# Mutating an antibody Fv against a YCII-related domain-containing protein

The target is a YCII-related domain-containing protein from Nocardioidaceae.

Target sequence: MALVAVVYAYNDLPDVRAEHLDAHRGFLGSQDTLVLSGPTSDGSALLVFEGEIATVEAILDDDPFLAAGLIKERRIFEWTPVLGSWKSQLGL

Starting Fv, numbered sequentially along each chain: VH: EVQLVQSGAEVKKPGASVKVSCKASGYNLTYLVIHWVRQAPGQGLEWIGGIYMKLGYTIYRRKFQGRVTMTADTSTSTVYMELSSLRSEDTAVYYCARTFFNAFDYWGQGTLVTVSS VL: DVQVTQSPSSLSASVGDRVTITCRSSQSLSPLLRNSSISWYLHKPGKAPQLLIYEASKRASGVPDRFSGSGSGTDFTLTISSLQPEDFATYYCMQKVFSSRTFGQGTKVEIK

A model of the two together, with the target as the first chain:
């Protein structure tokens, strides 16, 4: 099973982010392959999906945050967990 | 806000195939993920698999791999589940349901599939 | 696949009673992961299942506040604080781990 890590860097638009947050969360909640997502302390977001990069890119092209101009940069990586207690808990 | 309407009841013989449809209506249907769940008489709920409407990407429970095929027609907002090589134990009510935060919030009305000789 | 076991398999209760149903997962997950994986459904004959609780404790839209959910270790609990006549049904928990989904065997709640 392949995992895909995504890092969102945001434009500094807190009112736009607040306006679209519910739609963004609803969009992510509809995504069956989303494993974890959340904000980082530097104001970015980290998302982890199962699947392949091309599929994750196609999914995230529909993220309301993208259409609202909130996303400054979207970095996407294939990610292979090597160690960690969650690796065995998730059967990776 | 999303409604799922399924095709009508089917009667099939062992060895045949059945194809059940699930038509979605509402807003923002292009990124829907639709799952199929069945309940045989006197049994609990059993997950079969799911399909991403827009992408056609499918996920099947291992038990059903090789016998189930799910497809989507985005122009009609309809997904299909086809189950082949039917056996009497495939007699069940089949439901489609929408993914919502790792759960299923909207469900179709169910389609009874009866497999008898 | 994860195994999910409900208890009790059935129970009888009176209108107004507090009812507790337990769902136990065969897979121990950390607190961060386990609560997001659990949902509860109500199912009546001839009707589609109805989502009651998602992410272990969040009530779905339109679900009365007498329904609540909680999780602890491998055990998850659905509580009905004051049973109503319309709550006669079979209740299922479901656990999702990655794309894999498993329903419990169900708990039939009968009104005395």
């Amino acid at each position: 099973m392949a995992l895909v890590a995504v890092v969102y860097a945001y434009n500094d638009l807190p009112d736009v982010r607040a306006e679209h947050l519910d739609a963004h969360r609803g969009f992510l909640g509809s995504q069956d392959t989303l494993v974890l997502s959340g904000p980082t302390s530097d104001g970015s977001a980290l998302l982890v999906f199962e699947g392949e990069i091309a599929t994750v890119e196609a999914i995230l092209d529909d993220d309301p945050f993208l259409a609202a101009g909130l996303i400054k940069e979207r970095r996407i990586f294939e990610w292979t967990p090597v160690l960690g207690s969650w690796k065995s808990q998730l059967g990776l | 806000e999303v409604q799922l309407v399924q095709s009508g009841a089917e009667v099939k013989k062992p060895g045949a195939s059945v194809k059940v449809s699930c038509k979605a209506s509402g807003y923002n249907l292009t990124y829907l993920v639709i799952h199929w769940v069945r309940q045989a008489p006197g049994q609990g709920l059993e997950w079969i698999g799911g399909i991403y409407m827009k992408l056609g990407y499918t996920i099947y429970r291992r038990k059903f791999q090789g016998r189930v095929t799910m497809t989507a027609d985005t122009s009609t907002s309809t997904v299909y589940m086809e189950l082949s090589s039917l056996r009497s134990e495939d007699t069940a009510v089949y439901y489609c349901a929408r993914t919502f935060f790792n759960a299923f919030d909207y469900w179709g009305q169910g389609t009874l599939v009866t497999v008898s000789s | 696949d994860v195994q999910v076991t409900q208890s009790p398999s059935s129970l009888s209760a009176s209108v107004g009673d507090r009812v507790t149903i337990t769902c136990r997962s065969s897979q121990s997950l950390s607190p961060l992961l386990r609560n997001s994986s659990i949902s509860w459904y109500l199912h009546k004959p001839g009707k589609a299942p109805q989502l009651l609780i998602y992410e272990a404790s969040k009530r779905a839209s339109g679900v009365p506040d007498r329904f609540s959910g909680s999780g602890s270790g491998t055990d998850f609990t659905l509580t009905i604080s004051s049973l109503q006549p319309e709550d006669f049904a079979t209740y299922y928990c479901m656990q999702k781990v990655f794309s894999s989904r498993t329903f419990g065997q169900g708990t039939k709640v009968e009104i005395k």

All structures and outcomes here are predictions from a model, and none has been checked by experiment.

1. The first candidate, VL F98L, ranks better than the starting design and becomes the running best. In CDR-L3, phenylalanine lies against target M1, V35, E50, L90 and L92. Leucine keeps all but M1, and neighbouring VL V97 now reaches target L90. The smaller, branched side chain may fit this largely hydrophobic patch more comfortably.

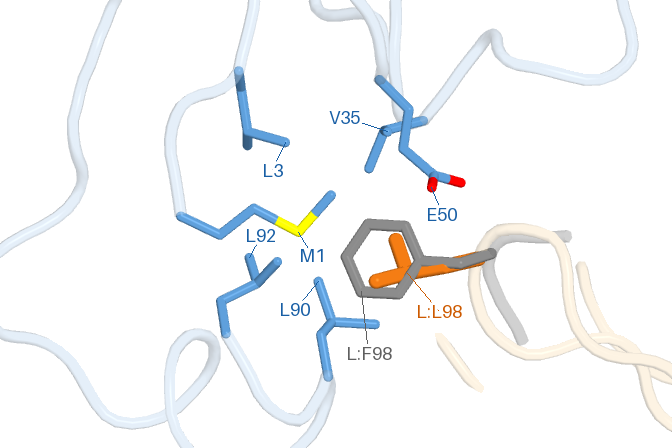
VL F98L is shown with the old side chain in gray, the new one in orange, and target M1, V35, E50, L90 and L92 in blue. These views use one predicted model apiece and draw its polar contacts as dashes; the description keeps to bonds found in a majority of the models.

2. With VH T99H in CDR-H3, the design ranks better, and the mutation is kept. Threonine touches target S30 and D32 and hydrogen-bonds to D32, whereas histidine rests against D32 and bonds to the S30 backbone. VH F101 gains contact with target G26, while VH Y52 loses its hold on target D32 and the T33 backbone. A ring may fill this site better than a short side chain.

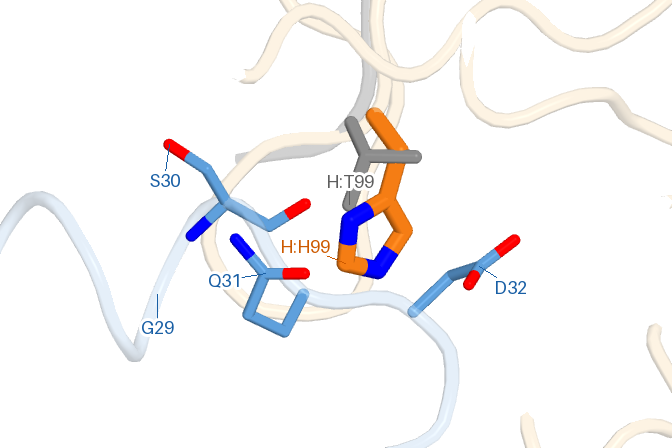
VH T99H is shown beside target G29, S30, Q31 and D32.

3. Combining VH V33N, VH Y52N, VH H99Y and VL L33I gives a candidate that ranks better, so all four carry forward. In CDR-H1, VH N33 keeps valine's contact with target D32, and its amide adds a hydrogen bond to the target S30 backbone. VH Y99 gives up histidine's bond to that backbone and lies along target S30, Q31 and D32. VH N52 loses contact with target I59, and VL I33 keeps target W86 and L90 but leaves L36. VL K96 also loses its bond to the target D32 backbone. No single mutation can take the credit.

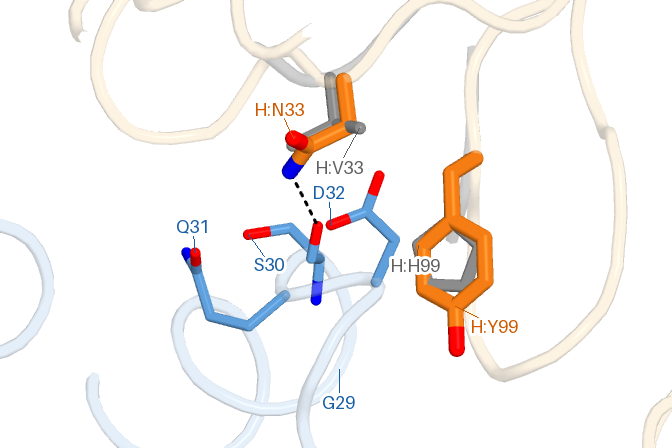
VH H99Y and VH V33N are shown with target G29 through D32.

4. The next candidate carries VH L55I, VH Y99F, VL I38L and VL R101T. It ranks about the same and is set aside. VH I55 still touches target A58 and I59, and VH F99 covers the same residues as tyrosine, suggesting that the hydroxyl is dispensable. VL position 38 has no lasting target contact either way. VL T101 lacks arginine's hydrogen bond to the target D32 backbone, but VL K96 forms one, perhaps compensating.

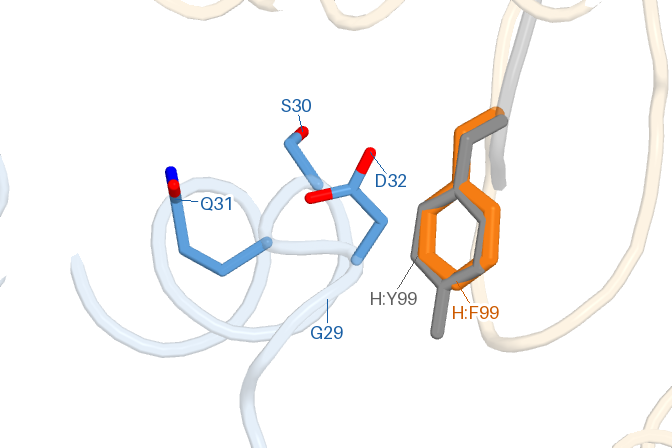
VH Y99F is shown next to target G29 through D32.

5. VL S30P, in CDR-L1, ranks level with the running best, which stays in place. Proline preserves the contact with target W86 and replaces a backbone hydrogen bond to target Q89 with packing. VL L29 and VL V97 lose touch with target Q89 and L90, respectively, so this region appears to tolerate some rearrangement.

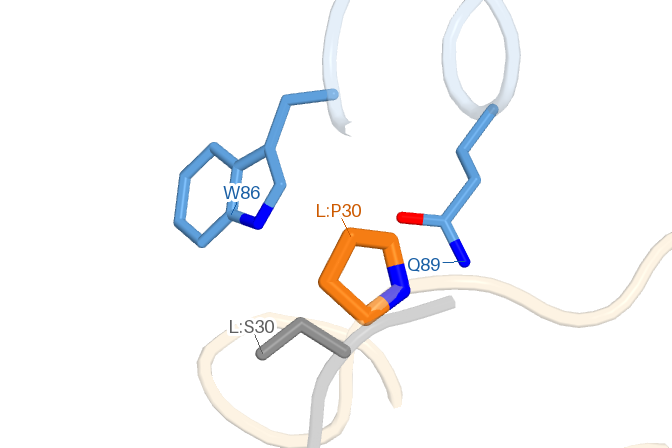
VL S30P is shown with target W86 and Q89.

6. Together, VH Y57A, VL L29G, VL I33V and VL S99G rank worse and are dropped. In the running best, VH Y57 of CDR-H2 hydrogen-bonds to target D32 and lies against T33, T55 and I59; alanine only grazes T55. VL G29 scarcely reaches target Q89, and VL V33 trades target W86 and L90 for a faint contact with L36. VL G99 keeps the backbone bond to target E50 but lacks serine's side-chain bond. VL L32 and VL V97 also lose packing. New bonds from VL K96 to the target backbone apparently cannot offset so much lost surface, although the cost cannot be pinned on one mutation.

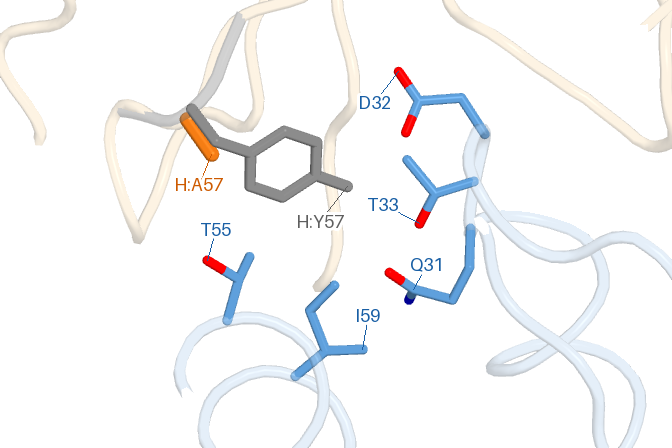
VH Y57A is shown with target D32, T33, T55 and I59.

7. A candidate with VH L55M, VH Y57E, VH Y99H and VL V97W ranks far worse and is not kept. VH M55 retains target A58 but loses I59. VH E57 bonds to target T55 while giving up D32, T33 and I59. VL W97 adds contact with target Q89, but adjacent VL L98 loses target L92. The decline comes even though target D32 gains a hydrogen bond from VH H99 and a salt bridge from VL R101. Placing a carboxylate near this aspartate and uncovering hydrophobic target I59 are plausible causes, but neither is isolated.

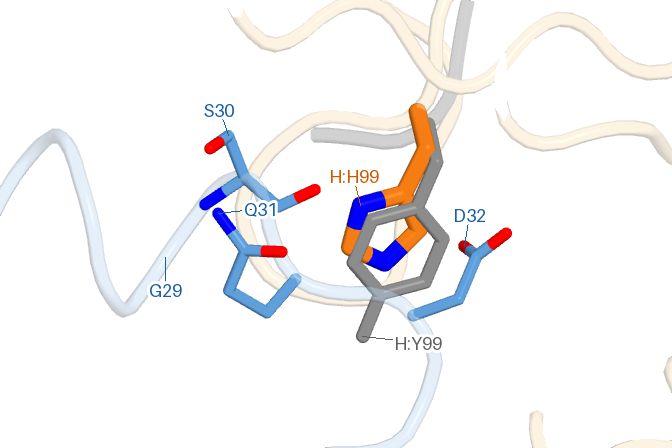
VH Y99H is shown alongside target G29 through D32.

8. VH Y99W leaves the ranking essentially unchanged, so tyrosine stays. Where tyrosine spans target S30 to D32, tryptophan touches D32 and hydrogen-bonds to the Q31 backbone. Neighbouring VH F100 settles against target G26, G29 and S30. The site seems to accept a larger ring without rewarding it.

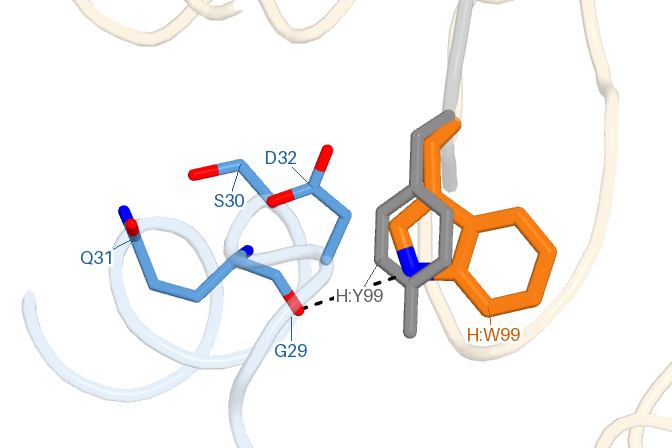
VH Y99W is shown near target G29 through D32.

9. The single mutation VH N33Y ranks worse, and asparagine is retained. Tyrosine touches target Q31 and D32 but loses the hydrogen bond to the S30 backbone. VH H35 no longer packs against target D32, and VH Y57 loses both its bond to D32 and its contact with target I59. The bulky ring probably crowds its neighbours, and a new salt bridge from VL R101 to target D32 does not make up the difference.

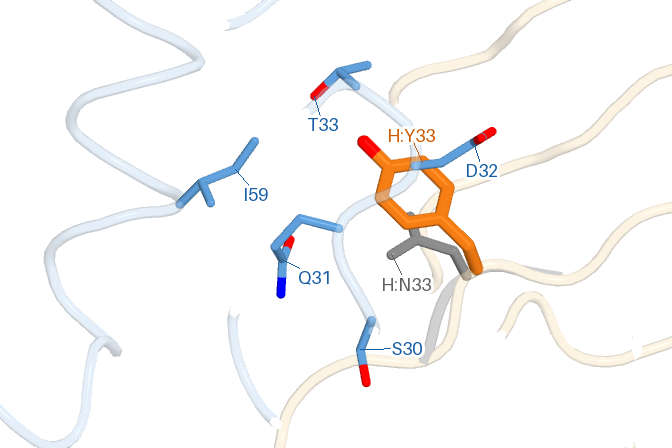
VH N33Y is shown with target S30, Q31, D32, T33 and I59.

10. With VH Y99F, VH F104L, VL I38L and VL R101N, the candidate ranks on a par with the running best and does not replace it. VH F99 again matches tyrosine's contacts, while VH position 104 and VL position 38 make no stable contact before or after. VL N101 loses the bond to the target D32 backbone, as VH I59 gains packing against target D32 and T33, and VH F100 against target S30. As in candidate 4, the arginine appears replaceable.

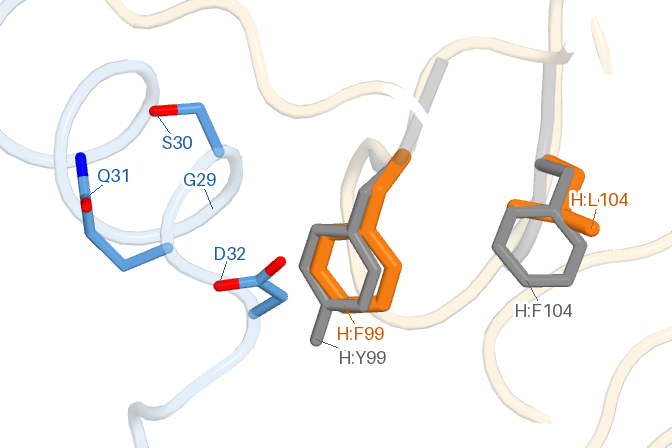
VH Y99F and VH F104L are shown with target G29 through D32.

11. On its own, VH Y99H ranks about the same, and tyrosine remains. Histidine keeps the contact with target D32 and exchanges packing on S30 and Q31 for a bond to the S30 backbone. This suggests that the gain in candidate 3 and the large loss in candidate 7 depend on their other mutations.

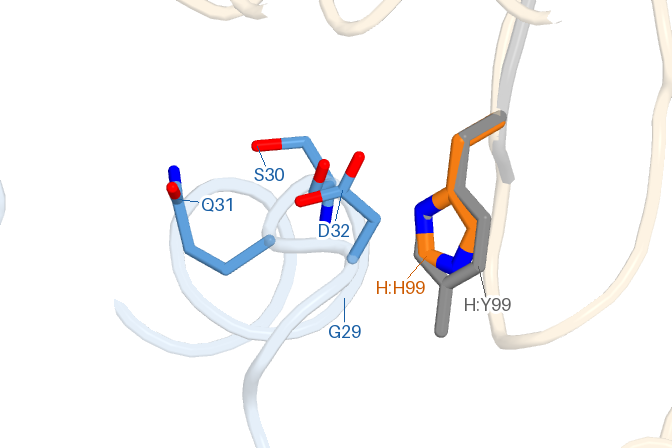
VH Y99H is shown beside target G29, S30, Q31 and D32.

12. VH Y31F, in CDR-H1, ranks neither better nor worse and is not adopted. Both rings lie against target F27, and phenylalanine also touches target D62. The tyrosine hydroxyl seems to contribute little.

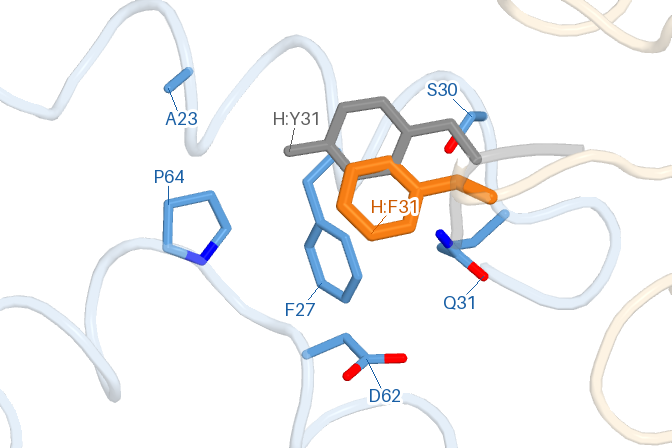
VH Y31F is shown with target F27, S30, D62 and P64.

13. The ranking holds steady with VL S28T, leaving the running best as it is. Serine and threonine both merely brush target Q89, so the added methyl group in CDR-L1 probably has little to pack against.

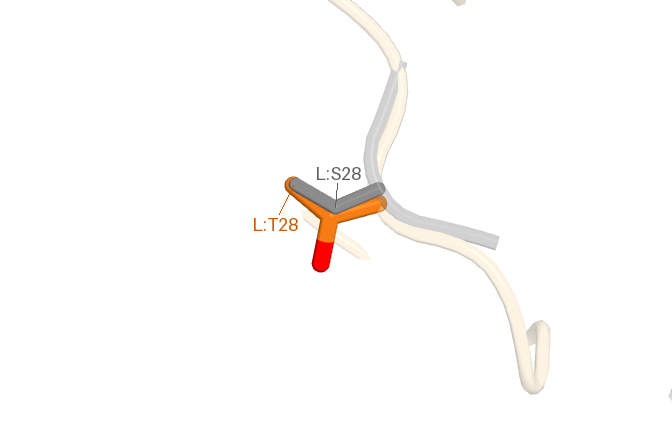
VL S28T is shown with no target residue near enough to draw.

14. VH Y31I ranks much like the running best and is set aside. Isoleucine touches target F27 just as tyrosine does, which suggests that nonpolar surface is enough here, with or without a ring.

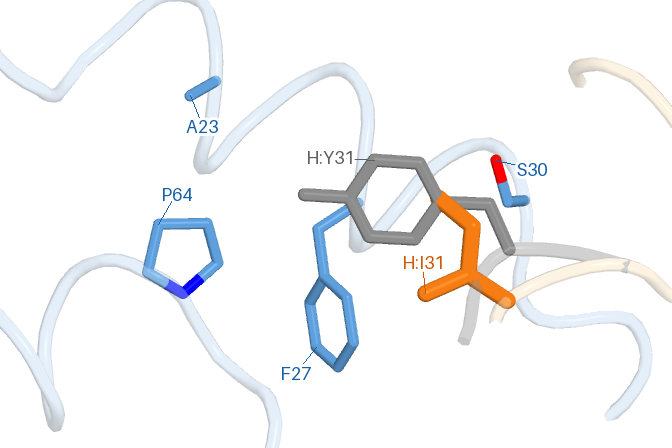
VH Y31I is shown with target A23, F27, S30 and P64.

15. The candidate bearing VH Y57L ranks worse, so tyrosine is kept. Leucine holds on to target T55 but loses T33, I59 and the hydrogen bond to D32. VL S99 also loses its side-chain bond to target E50. This isolated change suggests that the site benefits from tyrosine's reach and hydroxyl, and that losing them may contribute to the results of candidates 6 and 7.

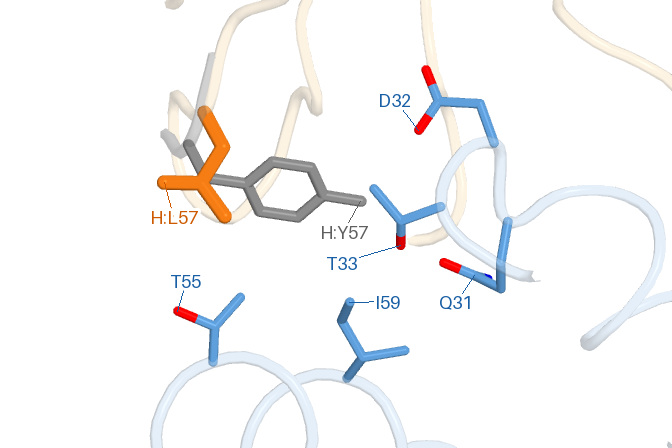
VH Y57L is shown with target D32, T33, T55 and I59.

The overall best is candidate 3, which ranks far better than the start and has a confidently predicted interface. It differs from the start by VH V33N, VH Y52N, VH T99Y, VL L33I and VL F98L.

Final sequence: VH: EVQLVQSGAEVKKPGASVKVSCKASGYNLTYLNIHWVRQAPGQGLEWIGGINMKLGYTIYRRKFQGRVTMTADTSTSTVYMELSSLRSEDTAVYYCARYFFNAFDYWGQGTLVTVSS VL: DVQVTQSPSSLSASVGDRVTITCRSSQSLSPLIRNSSISWYLHKPGKAPQLLIYEASKRASGVPDRFSGSGSGTDFTLTISSLQPEDFATYYCMQKVLSSRTFGQGTKVEIK

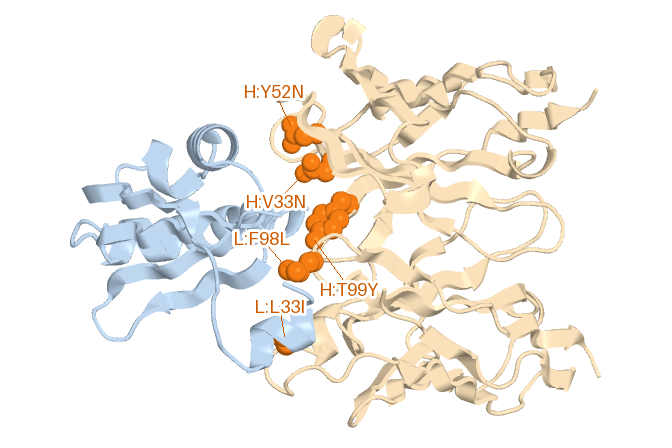
The final complex is shown with the target in pale blue, the binder in pale orange, and side chains that differ from the start as orange spheres.

The predictions favor a binder that surrounds target S30 to D32 with hydrogen-bonding groups and rings. VH H35 and VH Y57 bond to target D32, and the tyrosine also covers target T33, T55 and I59. VH position 33 suits a compact residue such as asparagine. VH position 99 favors a ring, with histidine, tyrosine, phenylalanine and tryptophan performing similarly. Nearby, VH F101 meets target G26 and G29, VH L55 covers target A58 and I59, and VH K54 forms a salt bridge with target D62.

From VL, the predictions favor aliphatic side chains against target V35, W86, L90 and L92, supplied by VL L32, I33, V97 and L98, with leucine preferred to phenylalanine at 98. VL S99 adds hydrogen bonds to target E50. VH position 31 and VL positions 28, 30 and 101 tolerate the replacements tried.

The predictions argue against shortening VH Y57 or placing a bulky ring at VH position 33 and, less certainly, against trimming several contact residues at once or adding negative charge near target D32. A new salt bridge to that aspartate is not enough when the surrounding packing is lost.